# Mutations in a nanobody against a DUF177 domain

The starting nanobody covered a surface of β-strands and an adjoining loop on a DUF177 domain-containing protein from Bacteroidota. All structures and binding effects were predictions from scored models, not measurements.

Target sequence: MKGLREYVIPFIGLKNGLHHFNFEIGAPFFSHFPDSLIRECGLFVDLAFDKKERLFVLNFDISGTISTECDRCGQALDLPIHGNHTLYVKKGEQPEEEDEEEDITWIADGESELDTSEWIYEFIHLSIPVRKLHPDLADGTPGCNPDILARLGHNEDQPKDSDPRWDQLRTIIKDK

Starting nanobody: EVQLVESGGGLVQAGGSLRLSCVASGITIDDRPMAWYRQPPGNERDWVATIGKTGDHYADSVKGRFTVSRDNAKNTLYLQMNSLEPEDTATYYCWDFDNPIWGQGTLVTVSS

Structure prediction before any mutation:
Amino acid sequence: MKGLREYVIPFIGLKNGLHHFNFEIGAPFFSHFPDSLIRECGLFVDLAFDKKERLFVLNFDISGTISTECDRCGQALDLPIHGNHTLYVKKGEQPEEEDEEEDITWIADGESELDTSEWIYEFIHLSIPVRKLHPDLADGTPGCNPDILARLGHNEDQPKDSDPRWDQLRTIIKDK
Amino acid sequence: EVQLVESGGGLVQAGGSLRLSCVASGITIDDRPMAWYRQPPGNERDWVATIGKTGDHYADSVKGRFTVSRDNAKNTLYLQMNSLEPEDTATYYCWDFDNPIWGQGTLVTVSS
């Protein structure tokens, strides 16, 4: 992929032991992933790369902000996110009888570099909450604009049926 | 119970400097990613700076003017703000990504 070479670790020139890498992730990174729902962000990846003879241990610490829409109020939301993910990379061929482990992957013995871009993409998505909401205030009240929340509740007092749209289901569910 | 208490805001002339503090309790801030956000009047919160495990990161609008730091012994996060501009007027919040609750923040007003 064009523009992703900065996420490639040429590990053959590294001594065994722990190495640190820092990556900035923004909109240009996601332009290489056509199915991405993330368009604007300011994310940072602190990668701890522990090189062993037959095993690499990669720890991805991802933090920053994505631009999205609140699932509760529908308004723009710059959502802070954080995730920490560990991946084990083994040298050799994956045994045929072994179940695939989510945190283990295999590379061929002849490889000299490691492309981390797809793992970064996947781990960023795993770091996003299932519901994207304005964070609460200290007193526990919702962080959304209270006028918008009041209008949504007022507009959704009317009766009605099940609709699979998420915010419509929540706001217009006529348990009625 | 985790608490983050922002302080150090105030009125300052354009071109001036101010240092914000965020005292944490209920957690230890060392080695964890933390951030500063700001909310200008009538607008959404914007990211300002992040202090990560191994690196610091800044929004383009504040690069070269602002510096994030922490003092682990005091369990305190700092934001040093230099060369302040009227567009920096906002309520500033510190942020712990693992405890996603906004505090009251500290107001910075930059007069022309």

Residues are numbered sequentially along each chain, without an antibody numbering scheme. The nanobody's CDR2 lay near target Asn22, Phe44 and Asp46, its CDR3 over target Ser63, Gly64 and Pro80 to His82, and its framework near target Thr65 and Pro135. Each trial mutated the running best, initially this design, and was compared with it.

## 1. P33N

Binder Pro33, in CDR1, rested against target Ser63 and His82. P33N was computed to be unfavorable and was dropped. The variant could not be placed reliably, perhaps because proline's compact, rigid ring helped shape the loop.

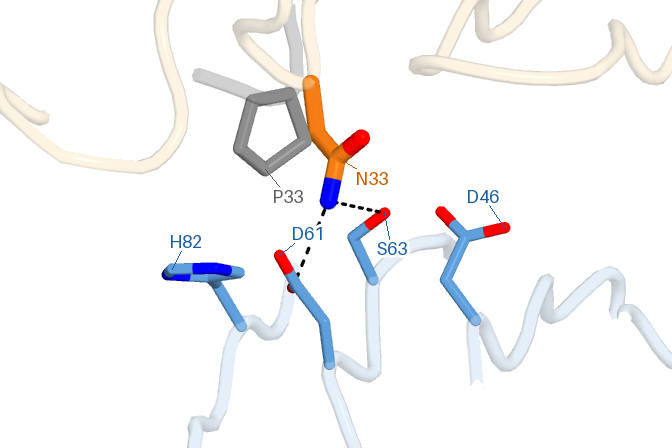
P33N near target Ser63 and His82, with the old side chain gray, the new one orange and target residues blue. Each close-up shows one of several predicted models, with close polar atoms joined by dashes; a bond that most other predictions lack is treated as absent in the text.

## 2. T54S

In CDR2, Thr54 touched target His20 and hydrogen-bonded to target Asn22 and Asp46. T54S came out level in the prediction and was not kept. Serine preserved the hydrogen bonds but lost the His20 contact, suggesting that threonine's methyl group added little.

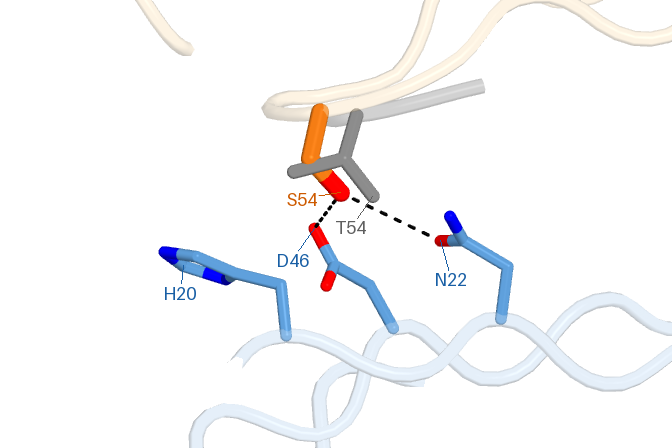
T54S with target His20, Asn22 and Asp46.

## 3. F97P

Phe97, in CDR3, lay across target Ser63, Gly64, Pro80, Ile81 and His82. The F97P variant was expected to be a much weaker binder and was discarded. Its position was uncertain; proline probably covered too little of this patch, and it also lacks a backbone NH.

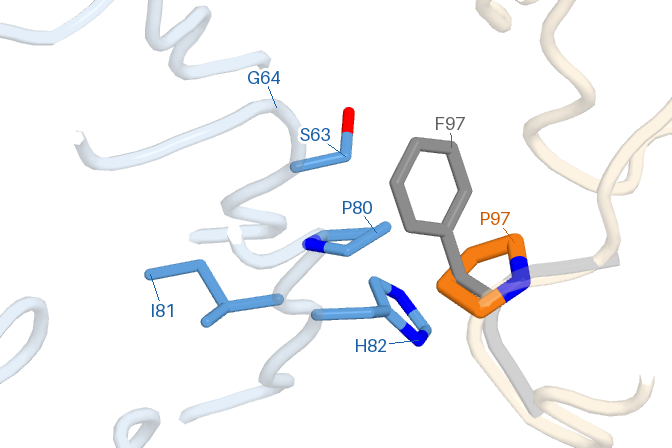
F97P laid onto the earlier pose, with target Ser63, Gly64, Pro80 and His82.

## 4. P100E

Pro100, in CDR3, only grazed target Pro135 and Asp136. P100E came out far ahead in the prediction and became the running best.

Glu100 merely brushed target His82, but the pose shifted. Framework Glu44 now met target His134 and Cys144 and hydrogen-bonded to the backbone of target Asn145, while binder Pro33, Trp47 and Lys53 lost packing against target His82, Phe44 and Asp61, respectively. The benefit was probably indirect, with removal of the proline allowing the nanobody to settle differently.

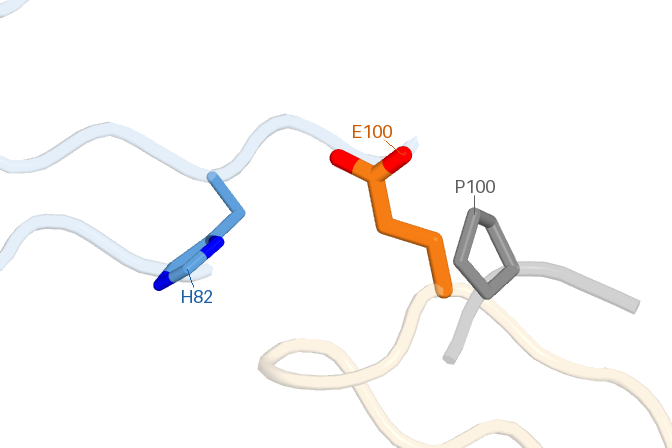
P100E with target His82, the old binder laid onto the new pose.

## 5. D98Q and N99S

In CDR3, Asp98 hydrogen-bonded to target His82 but sat near the like charge of target Asp61, while Asn99 had no lasting contact. Together, D98Q and N99S were expected to help, and both were carried forward.

Gln98 leaned on target His82, and Ser99 remained free. Binder Asn43 and His57 gained hydrogen bonds to target Asn145 and Glu24, respectively, while Phe97 lost a backbone hydrogen bond to His82. Relief of charge repulsion was a plausible cause, although neither mutation was tested alone.

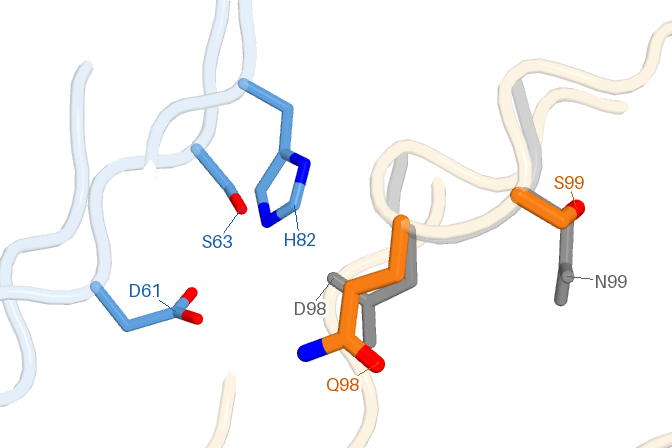
D98Q and N99S with target Asp61, Ser63 and His82.

## 6. I51Y

Ile51, in CDR2, made only a glancing contact with target Phe44. I51Y left predicted binding essentially unchanged and was not retained. Binder Lys53 gained a salt bridge to target Asp46 and Thr54 reached target Glu24, but the tyrosine found no stable partner, probably lying outside the interface.

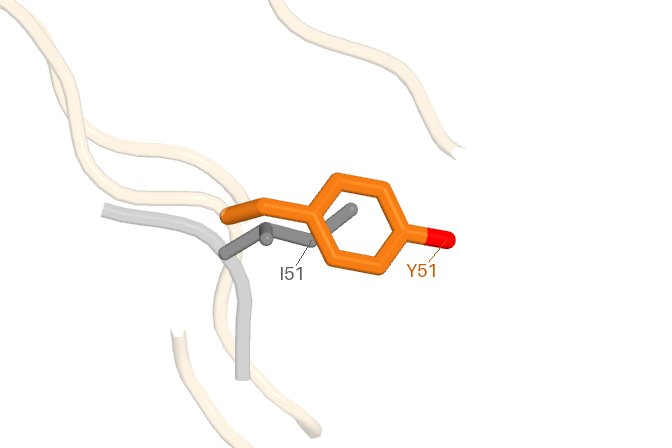
I51Y, with no target residue close enough to be drawn.

## 7. G52R

Gly52, in CDR2, lay just within reach of target Phe44. G52R was computed to be strongly unfavorable and was rejected.

Arginine contacted Phe44 and formed a salt bridge with target Asp46. Despite some new contacts elsewhere, framework Gln39, Asn43 and Glu44 lost their links to target Gly143, Asn145 and Cys144, respectively. Making room for a side chain may have disturbed the wider fit.

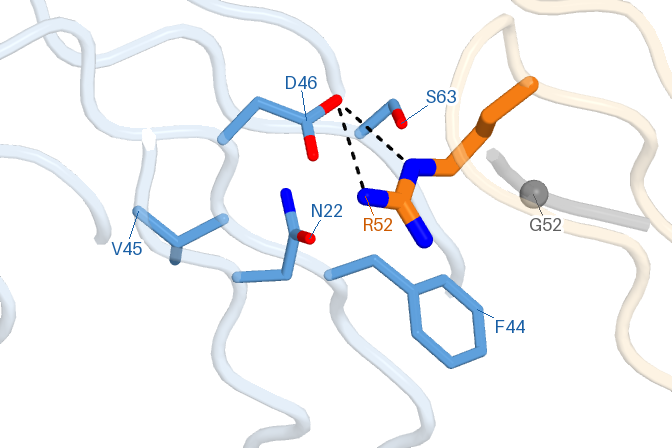
G52R with target Asn22, Phe44, Asp46 and Ser63.

## 8. Q98D and E100P

Binder Gln98 rested on target His82, which Glu100 only skimmed. Q98D and E100P restored the starting residues at both positions while leaving Ser99. The pair came out far behind in the prediction and was dropped. No dependable pose emerged, consistent with the return of charge repulsion and a constrained loop, though their shares could not be separated.

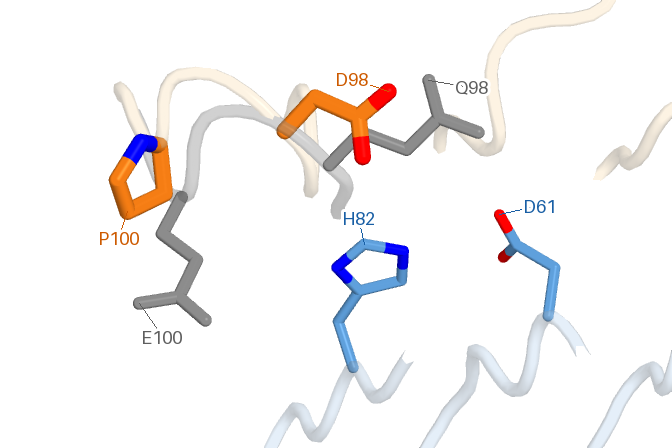
Q98D and E100P with target Asp61 and His82.

## 9. G52D

G52D put an acidic side chain on CDR2 Gly52, at the edge of target Phe44. It was expected to hurt considerably and was not kept. The binding mode was unresolved. Since both charges fared poorly here, limited space or a need for glycine's flexibility seemed likelier explanations than charge.

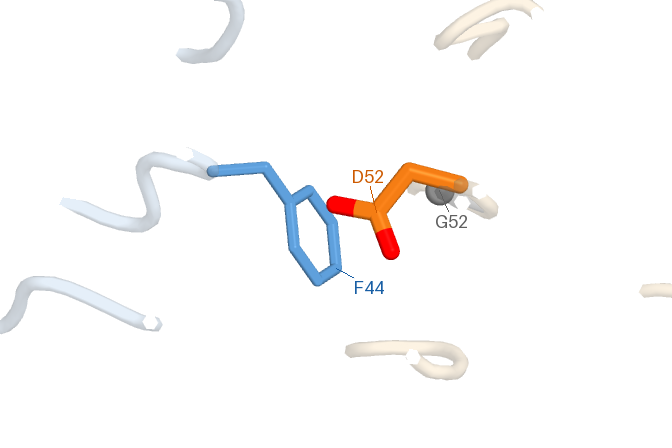
G52D laid onto the earlier pose, with target Phe44.

## 10. T50R

Thr50, in CDR2, sat against target Phe44. The T50R variant was expected to be a weaker binder and was set aside.

Arginine kept that contact and added a salt bridge to target Asp46 and a hydrogen bond to target Ser63, while binder Phe97 gained packing against target His82. However, the same framework links to target Gly143, Cys144 and Asn145 disappeared as with G52R, apparently outweighing the local gains.

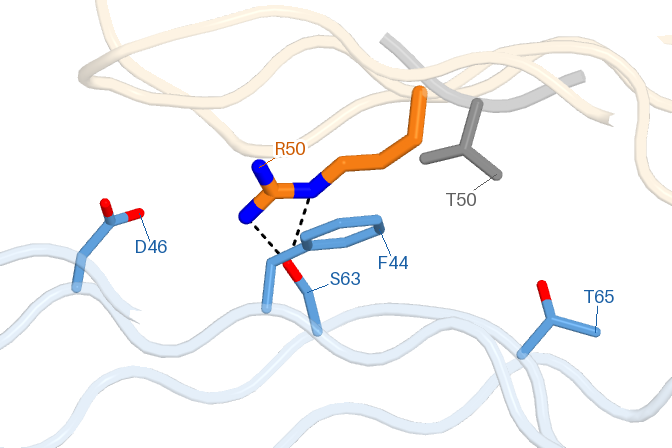
T50R with target Phe44, Asp46, Ser63 and Thr65.

## 11. P33Y

In the running best, CDR1 Pro33 touched target Ser63. P33Y was computed to be highly unfavorable and was discarded. The nanobody adopted a different pose, with tyrosine against target Glu40, Cys41, Gly42 and Thr65 and hydrogen-bonded to target Ser67 and Asp78. As with asparagine, the earlier arrangement seemed to depend on proline's size or rigidity.

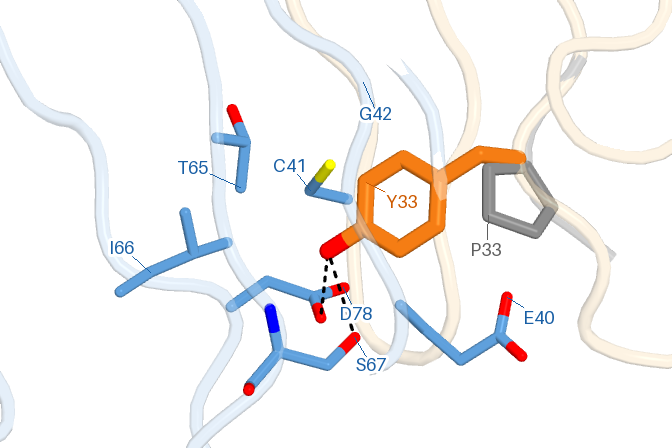
P33Y with target Glu40, Gly42, Thr65, Ser67 and Asp78, the old binder laid onto the new pose.

## 12. K53R and Q98G

CDR2 Lys53 lightly touched target Asn22, and CDR3 Gln98 lay against target His82. K53R with Q98G came out behind in the prediction, so neither was kept.

Arg53 formed a salt bridge with target Asp46, while Gly98 hardly reached His82. Binder Asn43 lost its hydrogen bond to target Asn145, and His57 traded its bond to target Glu24 for one to the backbone of target Leu43. Either mutation could have been responsible.

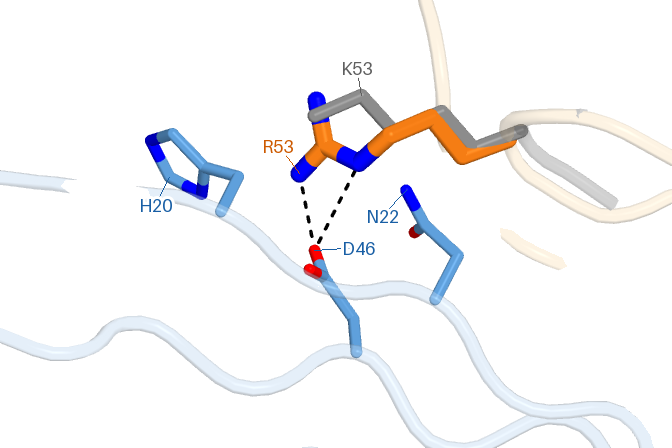
K53R with target His20, Asn22 and Asp46.

## 13. H57L

His57, in CDR2, hydrogen-bonded to target Glu24 and covered target Gly42 and Phe44. The H57L variant was expected to be a stronger binder and became the running best. Leucine gave up the hydrogen bond but kept the packing. A nonpolar side chain probably suited the aromatic ring and neighboring glycine better, at a lower cost in shedding water.

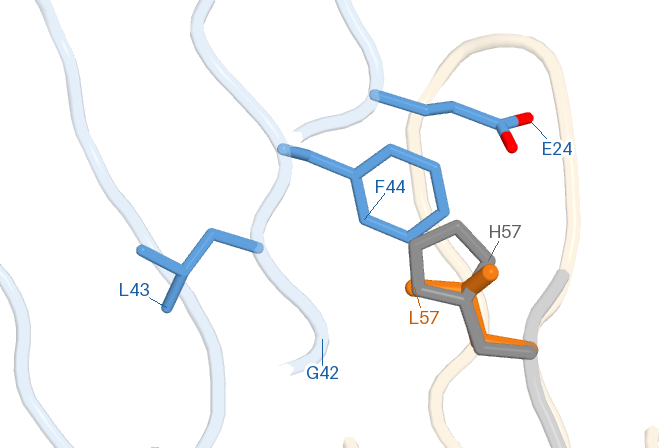
H57L with target Glu24, Gly42, Leu43 and Phe44.

## 14. F97L

Binder Phe97 covered target Ser63, Gly64 and Pro80, and in this model its backbone again hydrogen-bonded to target His82. F97L was expected to hurt badly and was rejected. No reliable placement was found, suggesting that hydrophobicity alone could not replace a flat ring over this glycine and proline.

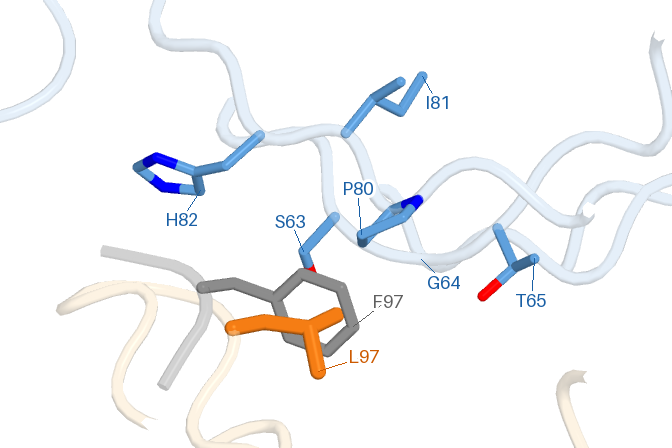
F97L with target Ser63, Gly64, Pro80 and His82.

## 15. L57Y and F97N

L57Y replaced the binder's leucine over target Gly42 and Phe44, and F97N replaced its ring over target Ser63, Gly64 and Pro80. The combination was computed to be strongly unfavorable and was dropped. Its pose was uncertain. Loss of Phe97 may have sufficed, given the earlier trials, but the effect of Tyr57 remained unknown.

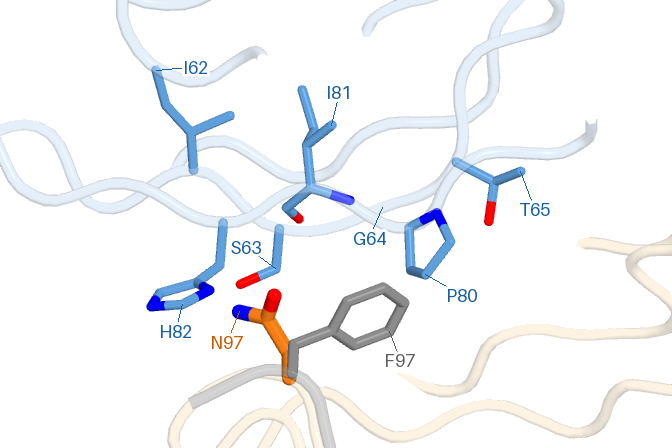
F97N laid onto the earlier pose, with target Ser63, Gly64, Pro80 and His82.

## 16. G55N

Gly55, in CDR2, had only marginal contact with target Glu24 and Phe44. G55N was computed to be about neutral and was not adopted. Asparagine hydrogen-bonded to Glu24 and touched Phe44. Binder Leu57 also reached Glu24, while Thr54 lost contact with target Asn22, so gains and losses may have canceled.

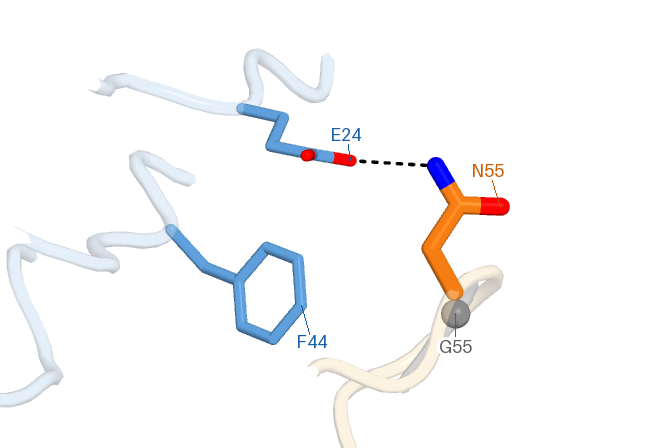
G55N with target Glu24 and Phe44.

## 17. F97T

F97T placed a small, branched residue where binder Phe97 spanned target Ser63, Gly64 and Pro80. It came out far behind in the prediction and was discarded. Threonine retained the backbone hydrogen bond to target His82 but none of the packing, pointing to the ring as the main contribution.

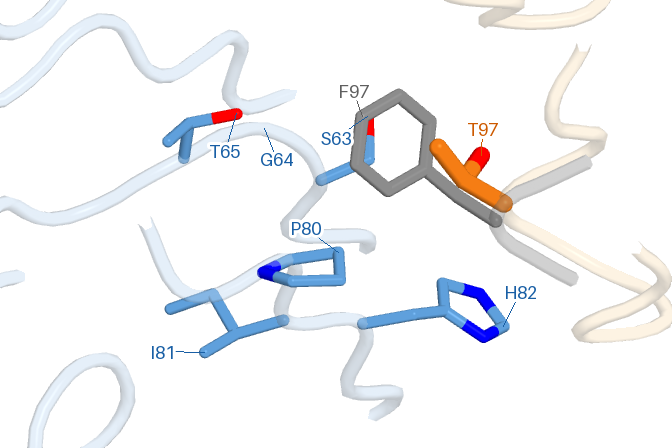
F97T with target Ser63, Gly64, Pro80 and His82.

## 18. L57F and F97Y

L57F enlarged the binder residue over target Gly42 and Phe44, while F97Y added a hydroxyl to the ring over target Ser63, Gly64 and Pro80. This variant was expected to be a far weaker binder and was not kept. It could not be positioned with confidence. Crowding at either site was possible, and neither mutation was isolated.

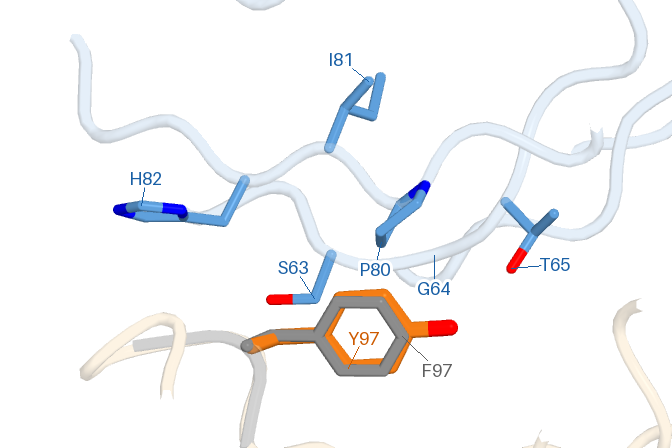
F97Y laid onto the earlier pose, with target Ser63, Gly64, Pro80 and His82.

## The resulting design

The overall best, from trial 13, carried H57L, D98Q, N99S and P100E. It came out far ahead of the start in the prediction, with a confidently modelled interface.

Final nanobody: EVQLVESGGGLVQAGGSLRLSCVASGITIDDRPMAWYRQPPGNERDWVATIGKTGDLYADSVKGRFTVSRDNAKNTLYLQMNSLEPEDTATYYCWDFQSEIWGQGTLVTVSS

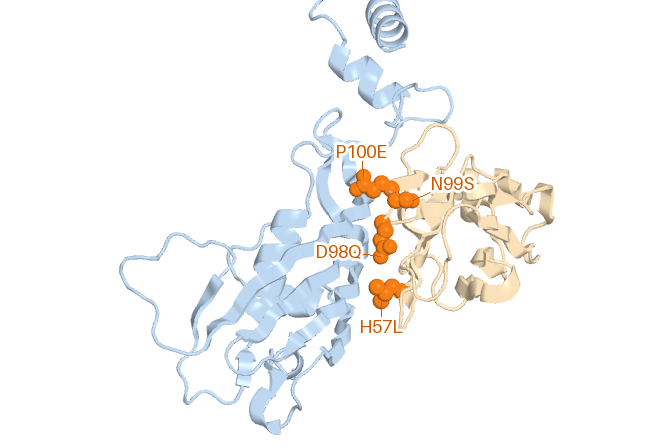
The final complex, with the target pale blue, the binder pale orange and the mutated side chains as orange spheres.

## What the predictions favor

The predictions favored nonpolar cover on two target patches: binder Phe97 over Ser63, Gly64 and Pro80, and binder Leu57 over Gly42 and Phe44, with Thr50 alongside. They also favored keeping binder Pro33 and Gly52, and using glutamate rather than proline at position 100. A neutral Gln98, tested with Ser99, appeared to suit the neighborhood of target Asp61.

The favored pose also relied on the framework. Binder Tyr37, Trp47 and Trp95 of CDR3 lined target Thr65, Asp78 and Pro80, while binder Arg45 and Trp102 met target Pro135. Polar Gln39, Asn43 and Glu44 held the target loop from Gly143 to Asn145. These roles were inferred from contacts, as none of these residues was mutated.

The predictions argued against replacing Phe97 and against adding arginine in CDR2 to reach target Asp46, since every such salt bridge came with lost framework contacts and weaker predicted binding. Binder positions 51, 54 and 55 tolerated the substitutions tried, without a computed gain.